The target was a phage protein: MRDKRIHSELLYDIIGKHIQEEENITPYIEAIYVDMMNIIVVEYTFYNENGTRMLGQYPIGEVI

The starting antibody Fv, with its heavy chain (HC) and light chain (LC) each numbered sequentially, was: VH: QVQLQESGAGLVKPSETLSLTCGVAGGSSTRAYRSWIRQPPGKGLEWIGEIVHDELTKYNPSLKSRVTISVDTSKSQFSLKLSSVTAADTAVYYCARRPIVSHSEDDGTYWGQGTLVTVSS VL: DIQMTQSPSILSASVGDRVTITCRASQSIRKFLAWYQQKPGKAPTLVIYDATNLASGVPSRFSGTESGTEFTLTISSLQPDDFATYYCQQQYLYPRTFGQGTKLEIK

Here is the predicted structure of the unmutated complex.
């Protein structure tokens, strides 16, 4: 099943700043999507202190 | 370093509710997945469910109508209730925590030591 | 649901051997896979997170790889402490699912 994707530079900026503030990383937002269980998920990358590129998921809410 | 410990009754009668609490000590009050997993004796691991951001719950569909996971942030605890138990629910129950963002200081899932819950009349 | 299929179910090996355990996902899980080690009577402990990253305190003889939907855990030179049961878990979609486990035994 294909997840729906949301593209918005404004949302990417707002969410990126939120994750940066909460997690003390500098994220690059790759995608925002709704998964099969109606969770709104942000997919992002960042570089850790060793310079390794990390991929993560950040759940931010749900569709009801 | 984050440490987790399960507590609750080790013997539960059929048709009653299994109730466990996971105490979380050390390191992190940061955003995380807080999970329950079980393992019947001599068998594999089964994900029961988890709660994220202390409010978003997801349950294994095979158990969904019987499971409730909740958080008490004031006590740094999260809980499992599994209703209407049968002998098939006899297992070692583990609580677990995984950070939403994995990095060198908080990299992955930490498990409690597990507690055996036996369902018997 | 994403099915995780581990192989082999039982692996017999000797100290010093190079061993590889495989986990296959029924669909893409990106890199969101963990490997756990479990000794009898003990809780699982993390070996690999995000498919390829070694967990803190885990010996460097452990490594993980990812290619499409196939994931491997490799122990380059098996030590006595490594005899255990190993599980993979996908952490991409709900419900989270584990592989059936691989028991690594002394030959």
């Amino acid at each position: 099943m294909r997840d729906k994707r949301i593209h918005s530079e404004l949302l990417y900026d707002i969410i990126g700043k939120h994750i940066q503030e909460e997690e003390n990383i500098t994220p690059y937002i790759e995608a925002i999507y709704v998964d099969m269980m109606n969770i709104i998920v942000v997919e992002y990358t960042f570089y850790n202190e060793n310079g390794t590129r990390m991929l993560g998921q950040y759940p931010i809410g749900e569709v009801i | 370093q984050v440490q987790l410990q399960e507590s609750g009754a080790g013997l539960v009668k059929p048709s009653e509710t299994l109730s466990l609490t996971c105490g979380v000590a050390g390191g992190s009050s940061t955003r995380a997945y807080r999970s329950w997993i079980r393992q019947p004796p001599g068998k594999g691991l089964e994900w029961i469910g988890e709660i994220v951001h202390d409010e978003l719950t997801k349950y294994n569909p095979s158990l969904k109508s019987r499971v409730t996971i909740s958080v008490d942030t004031s006590k740094s605890q999260f809980s499992l209730k599994l209703s209407s138990v049968t002998a098939a629910d006899t297992a070692v129950y583990y609580c677990a925590r995984r950070p939403i963002v994995s990095h060198s200081e908080d990299d992955g899932t930490y498990w409690g030591q597990g507690t055996l819950v036996t369902v018997s009349s | 649901d994403i099915q995780m299929t581990q192989s082999p179910s039982i692996l017999s090996a000797s100290v010093g051997d190079r061993v590889t355990i495989t986990c296959r996902a029924s669909q893409s899980i990106r890199k969101f896979l963990a490997w756990y080690q479990q000794k009898p009577g003990k809780a699982p402990t993390l070996v690999i997170y995000d498919a390829t990253n070694l967990a803190s305190g885990v010996p460097s003889r452990f490594s993980g790889t990812e290619s499409g939907t196939e994931f491997t855990l490799t122990i380059s030179s098996l030590q006595p402490d490594d005899f255990a049961t190993y599980y993979c878990q996908q952490q991409y979609l709900y419900p989270r699912t584990f592989g059936q486990g691989t028991k690594l035994e002394i030959k």

Every structure here was modeled, and every binding outcome was predicted from the modeled interface rather than measured.

The first mutant combined HC L56→N in CDR-H2 with HC H103→Y in CDR-H3. Its predicted affinity came out far behind that of the starting design, which remained the baseline. HC L56 had rested against target G61 and E62, while HC H103 had only grazed target F46. Polar asparagine may have spoiled the leucine's packing, but the mutant could not be placed reliably on the target, and neither mutation could be blamed alone.

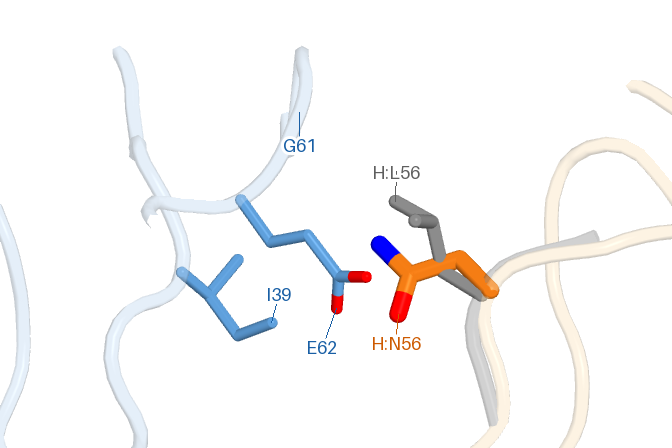
HC L56→N is laid onto the baseline pose near target I39, G61 and E62, with the old side chain gray, the new one orange and target residues blue. These views use one predicted model apiece and draw its polar contacts as dashes; only those that persist from model to model count as bonds in the text.

For HC V52→M with LC Q27→F, the prediction was likely worse binding. HC V52 in CDR-H2 had packed against target P59, whereas LC Q27 in CDR-L1 had no consistent partner. The longer methionine might have crowded the proline, although without a dependable model of the complex, the phenylalanine could not be excluded as the cause.

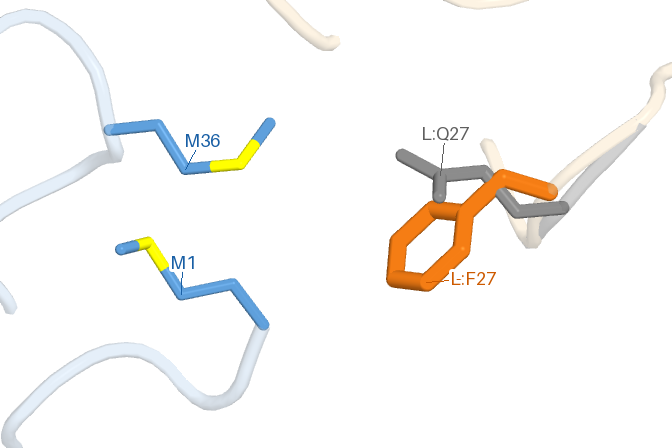
LC Q27→F is laid onto the baseline pose near target M1 and M36.

HC R31→Q in CDR-H1 probably left the binder holding the target about as tightly, according to the model. Arginine had formed a salt bridge with target E22 and a hydrogen bond to target Y58, packing against both. Glutamine simply hydrogen-bonded to E22, which suggested that a positive charge was dispensable here. The baseline kept its arginine.

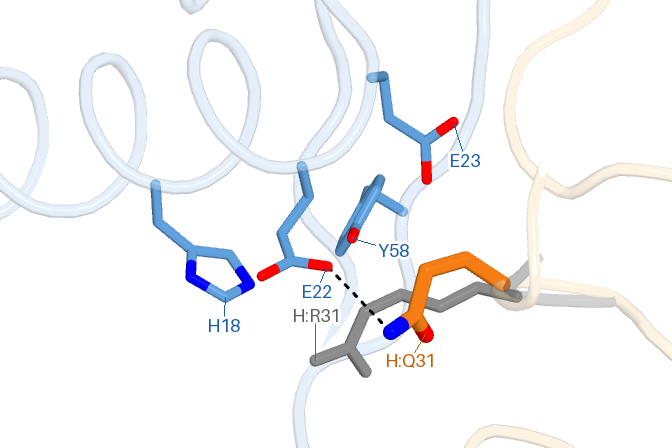
HC R31→Q is shown with target H18, E22, E23 and Y58.

After HC R31→F, the binder was expected to lose affinity relative to the baseline. No reliable pose emerged to show why. Unlike arginine or glutamine, however, phenylalanine cannot donate a side-chain hydrogen bond, so it plausibly made a poor neighbor for the carboxylate of target E22.

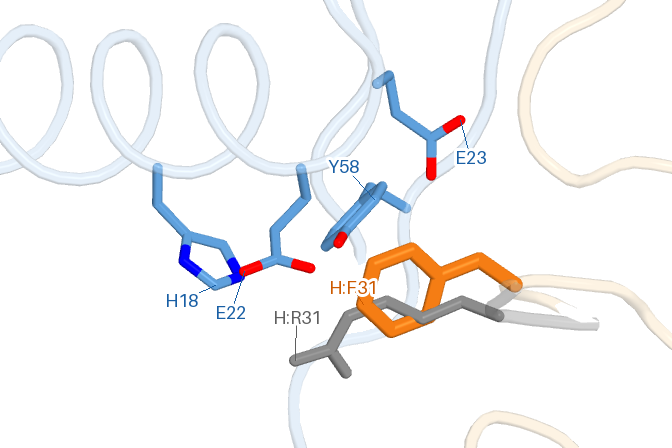
HC R31→F is shown with target H18, E22, E23 and Y58.

The computed affinity of the framework mutant LC Y49→F came out about even with the baseline. Tyrosine had only brushed target M54, whereas phenylalanine packed against it. LC Y92 and L93 also gained contact with target Y33, but HC R31 lost its hydrogen bond to target Y58. These shifts may have offset one another, and the mutation was not kept.

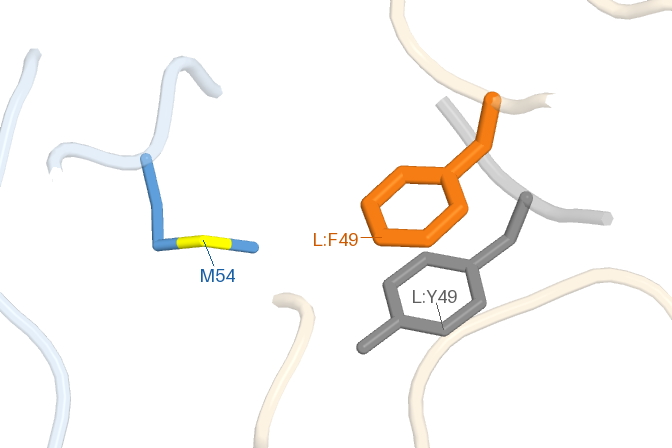
LC Y49→F is shown beside target M54.

In short, HC S102→I in CDR-H3 was predicted to make little difference to binding. Serine and isoleucine alike only skimmed target F46 and M54, so the added hydrophobic surface apparently found little to bury itself against. The baseline stayed as it was.

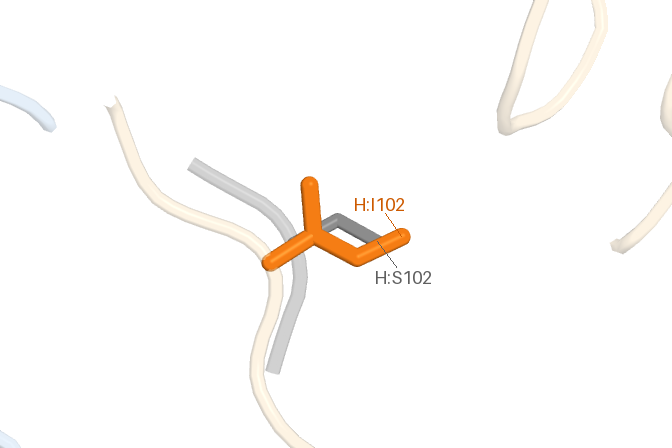
HC S102→I is shown with no target residue close enough to be drawn.

LC F32→T in CDR-H1 probably left the binder gripping the target less tightly, by the model's estimate. The phenyl ring had lain across target L55, G56 and Q57, a stretch of strand where glycine can leave room for a flat side chain. Threonine was presumably too small to cover that surface, though its own contacts could not be modeled with confidence.

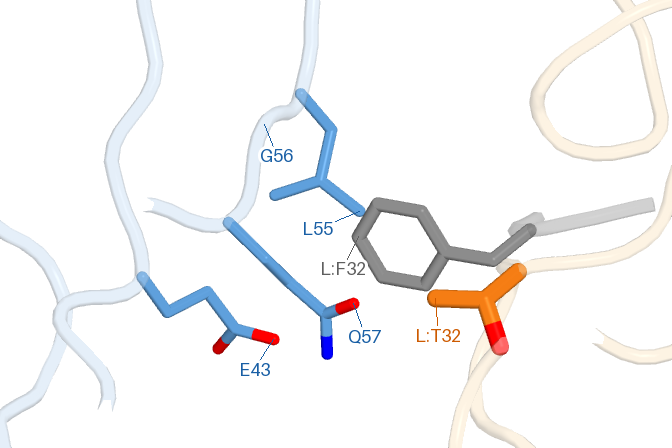
LC F32→T is shown with target E43, L55, G56 and Q57.

After HC R31→H, the binder was expected to roughly match the baseline in affinity. Histidine gave up the salt bridge and the contact with target Y58, but it lay against target E22 and hydrogen-bonded to target E23. Together with the glutamine and phenylalanine mutants, this suggested that the acidic patch accepted a ring provided it could form hydrogen bonds. Arginine was again retained.

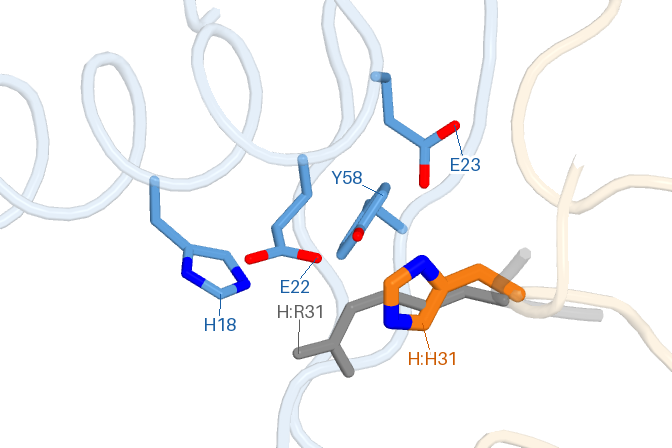
HC R31→H is shown with target H18, E22, E23 and Y58.

Set against the baseline, the predicted affinity of HC Y33→F in CDR-H1 came out far ahead. Both rings packed against target P59, and the differences appeared elsewhere. HC R98 gained a hydrogen bond to target Q57, HC I100 gained a backbone hydrogen bond to target Y44, and LC F32 reached target E43. HC E105 no longer sat near the like charge of target E49, although HC L56 lost contact with target G61, and HC V101 with target Y58.

A hydroxyl group is costly to bury without a partner, so removing it may have let the loops settle more snugly onto the target's strands. This mutant became the baseline.

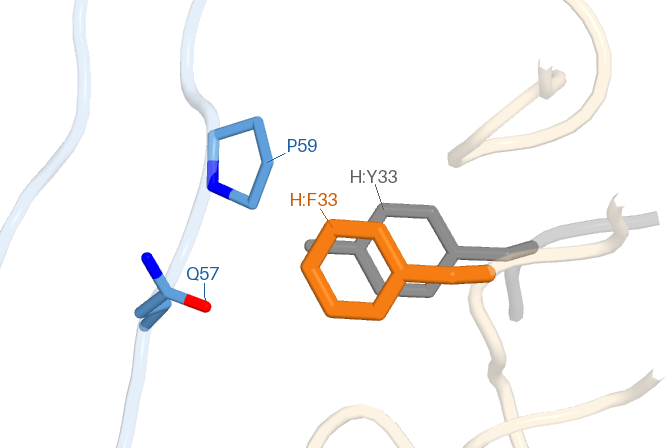
HC Y33→F is shown with target Q57 and P59.

For HC S102→T with LC L93→F, the prediction was likely better binding. The threonine stayed at the fringe of target F46, M54 and L55. In CDR-L3, leucine had lain against target Y33 and D35, whereas phenylalanine reached target D3 and M36. Among other shifts, LC Y92 traded a hydrogen bond to target D3 for one to target E43, and HC P61 met target M37. The larger ring offered a plausible explanation, but the pairing did not isolate it. Both mutations entered the baseline.

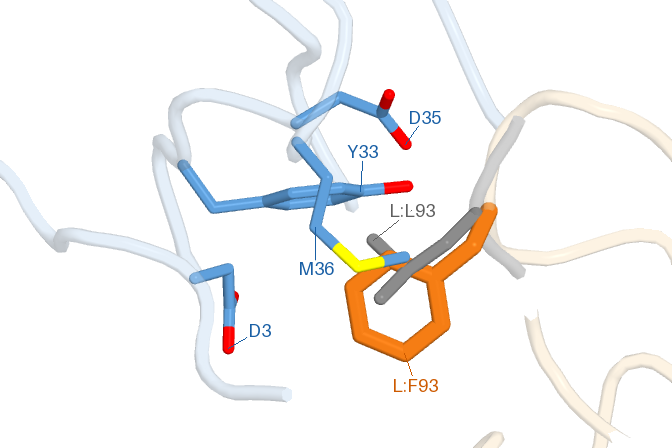
LC L93→F is shown with target D3, Y33, D35 and M36.

HC K58→I in CDR-H2 probably left the binder holding the target more tightly, as modeled. Lysine had packed against target M37 and I39 and hydrogen-bonded to the M37 backbone. Isoleucine kept only the I39 contact, while HC L56 shifted from target I39 to G61, LC F93 reached target D35, and LC Y94 reached target P59. A branched nonpolar side chain seemingly suited this hydrophobic patch well enough to outweigh the lost hydrogen bond. The mutation was carried forward.

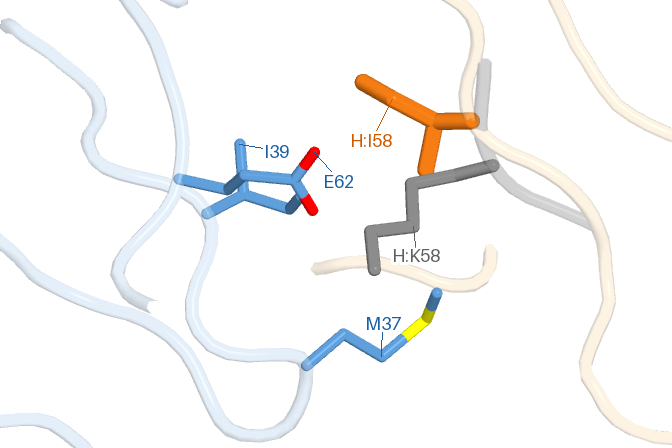
HC K58→I is shown with target M37, I39 and E62.

After LC D50→I and LC Y94→K, the binder was expected to show a large loss in affinity. In CDR-L2, isoleucine lay against target L55 as aspartate had. In CDR-L3, tyrosine had spanned target D35, M37, I39 and P59, with a backbone hydrogen bond to D35, whereas lysine formed a salt bridge with D35 and packed only against M37. HC F33 and R98 also lost their hold on target Q57. The salt bridge may have been poor compensation for broad aromatic packing, though either mutation could have contributed. Neither was kept.

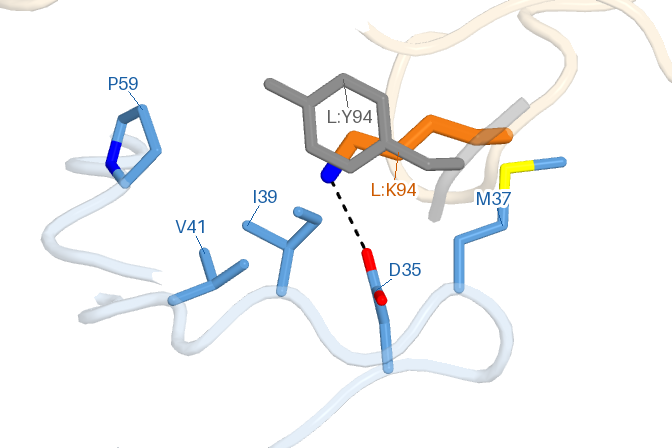
LC Y94→K is shown with target D35, M37, I39, V41 and P59.

The modeled affinity of LC P95→E in CDR-L3 came out far behind the baseline. Proline had nestled against target M37, which glutamate scarcely reached. HC F33 and R98 again parted from target Q57, and HC I100 left target E23. Proline restricts the backbone, so replacing it may have loosened a loop shape that supported both chains at the interface.

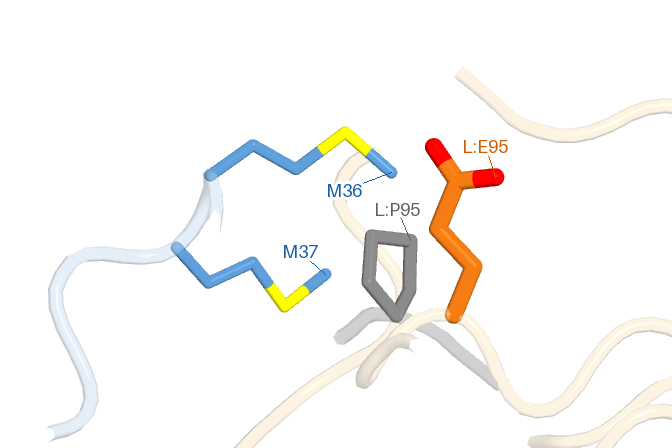
LC P95→E is shown with target M36 and M37.

For HC Y59→N in CDR-H2, the prediction was likely no change in binding. Both side chains made only glancing contact with target M37, although neighboring HC I58 gained packing against it. The ring apparently contributed little to the interface, and the baseline was left unchanged.

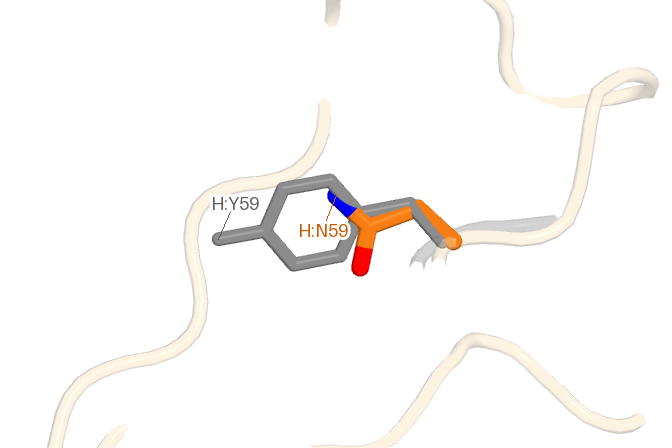
HC Y59→N is shown with no target residue close enough to be drawn.

LC Y49→I together with LC F93→L probably left the binder holding the target far less tightly, according to the model. Isoleucine lost the packing that tyrosine made against target M54 in this baseline. Leucine retained target Y33 and D35 but no longer reached D3 or M36. Hydrogen bonds from HC R98 to target Q57 and from LC Y92 to target E43 also disappeared. The reach of an aromatic ring may have mattered at either position or both, and neither mutation was kept.

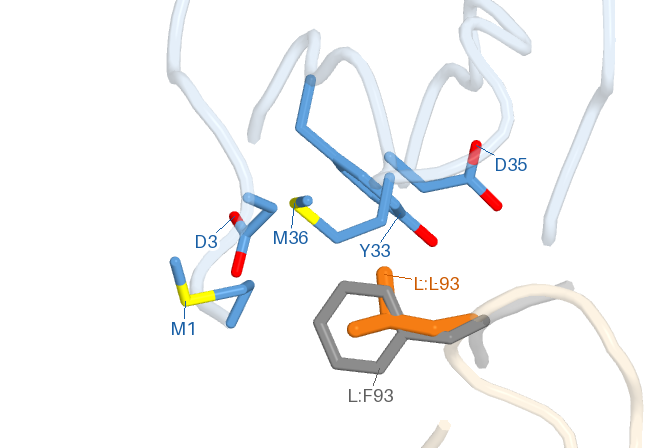
LC F93→L is shown with target M1, D3, Y33, D35 and M36.

The best design overall carried HC Y33→F, HC K58→I, HC S102→T and LC L93→F, and it was predicted to bind far better than the starting Fv.

Its sequence was: VH: QVQLQESGAGLVKPSETLSLTCGVAGGSSTRAFRSWIRQPPGKGLEWIGEIVHDELTIYNPSLKSRVTISVDTSKSQFSLKLSSVTAADTAVYYCARRPIVTHSEDDGTYWGQGTLVTVSS VL: DIQMTQSPSILSASVGDRVTITCRASQSIRKFLAWYQQKPGKAPTLVIYDATNLASGVPSRFSGTESGTEFTLTISSLQPDDFATYYCQQQYFYPRTFGQGTKLEIK

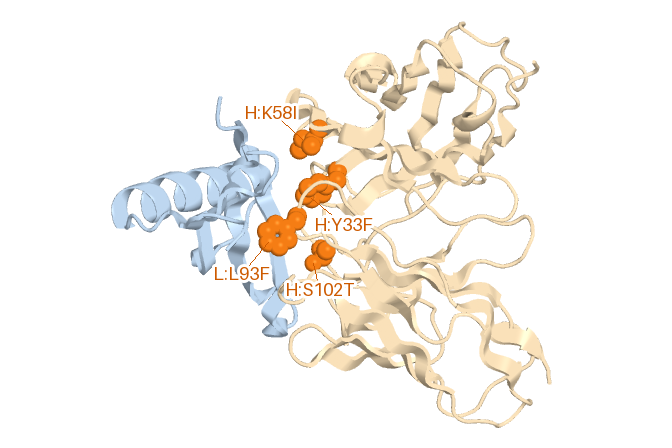
The whole final complex is shown with the target pale blue, the binder pale orange and the side chains that differ from the start as orange spheres.

Against this target, the predictions favored aromatic and nonpolar side chains laid over the strands. The clearest preferences were phenylalanine over tyrosine at HC 33, against target P59, and isoleucine over lysine at HC 58, against target I39. Single mutations also supported keeping the ring of LC F32 over target L55 to Q57 and the rigid LC P95 beside target M37. Paired mutations gave less certain support to aromatic residues at LC 49, 93 and 94, and to aliphatic HC V52 and L56.

Among polar contacts, the predictions favored a hydrogen-bond donor at HC 31 near target E22, with arginine, glutamine and histidine serving about equally. They also favored designs that preserved the hydrogen bond from HC R98 to target Q57, while the peripheral HC 59 and 102 tolerated the changes tried. They disfavored phenylalanine facing the acidic helix, glutamate in place of the CDR-L3 proline, and mutants that traded well-packed LC rings for smaller or charged side chains.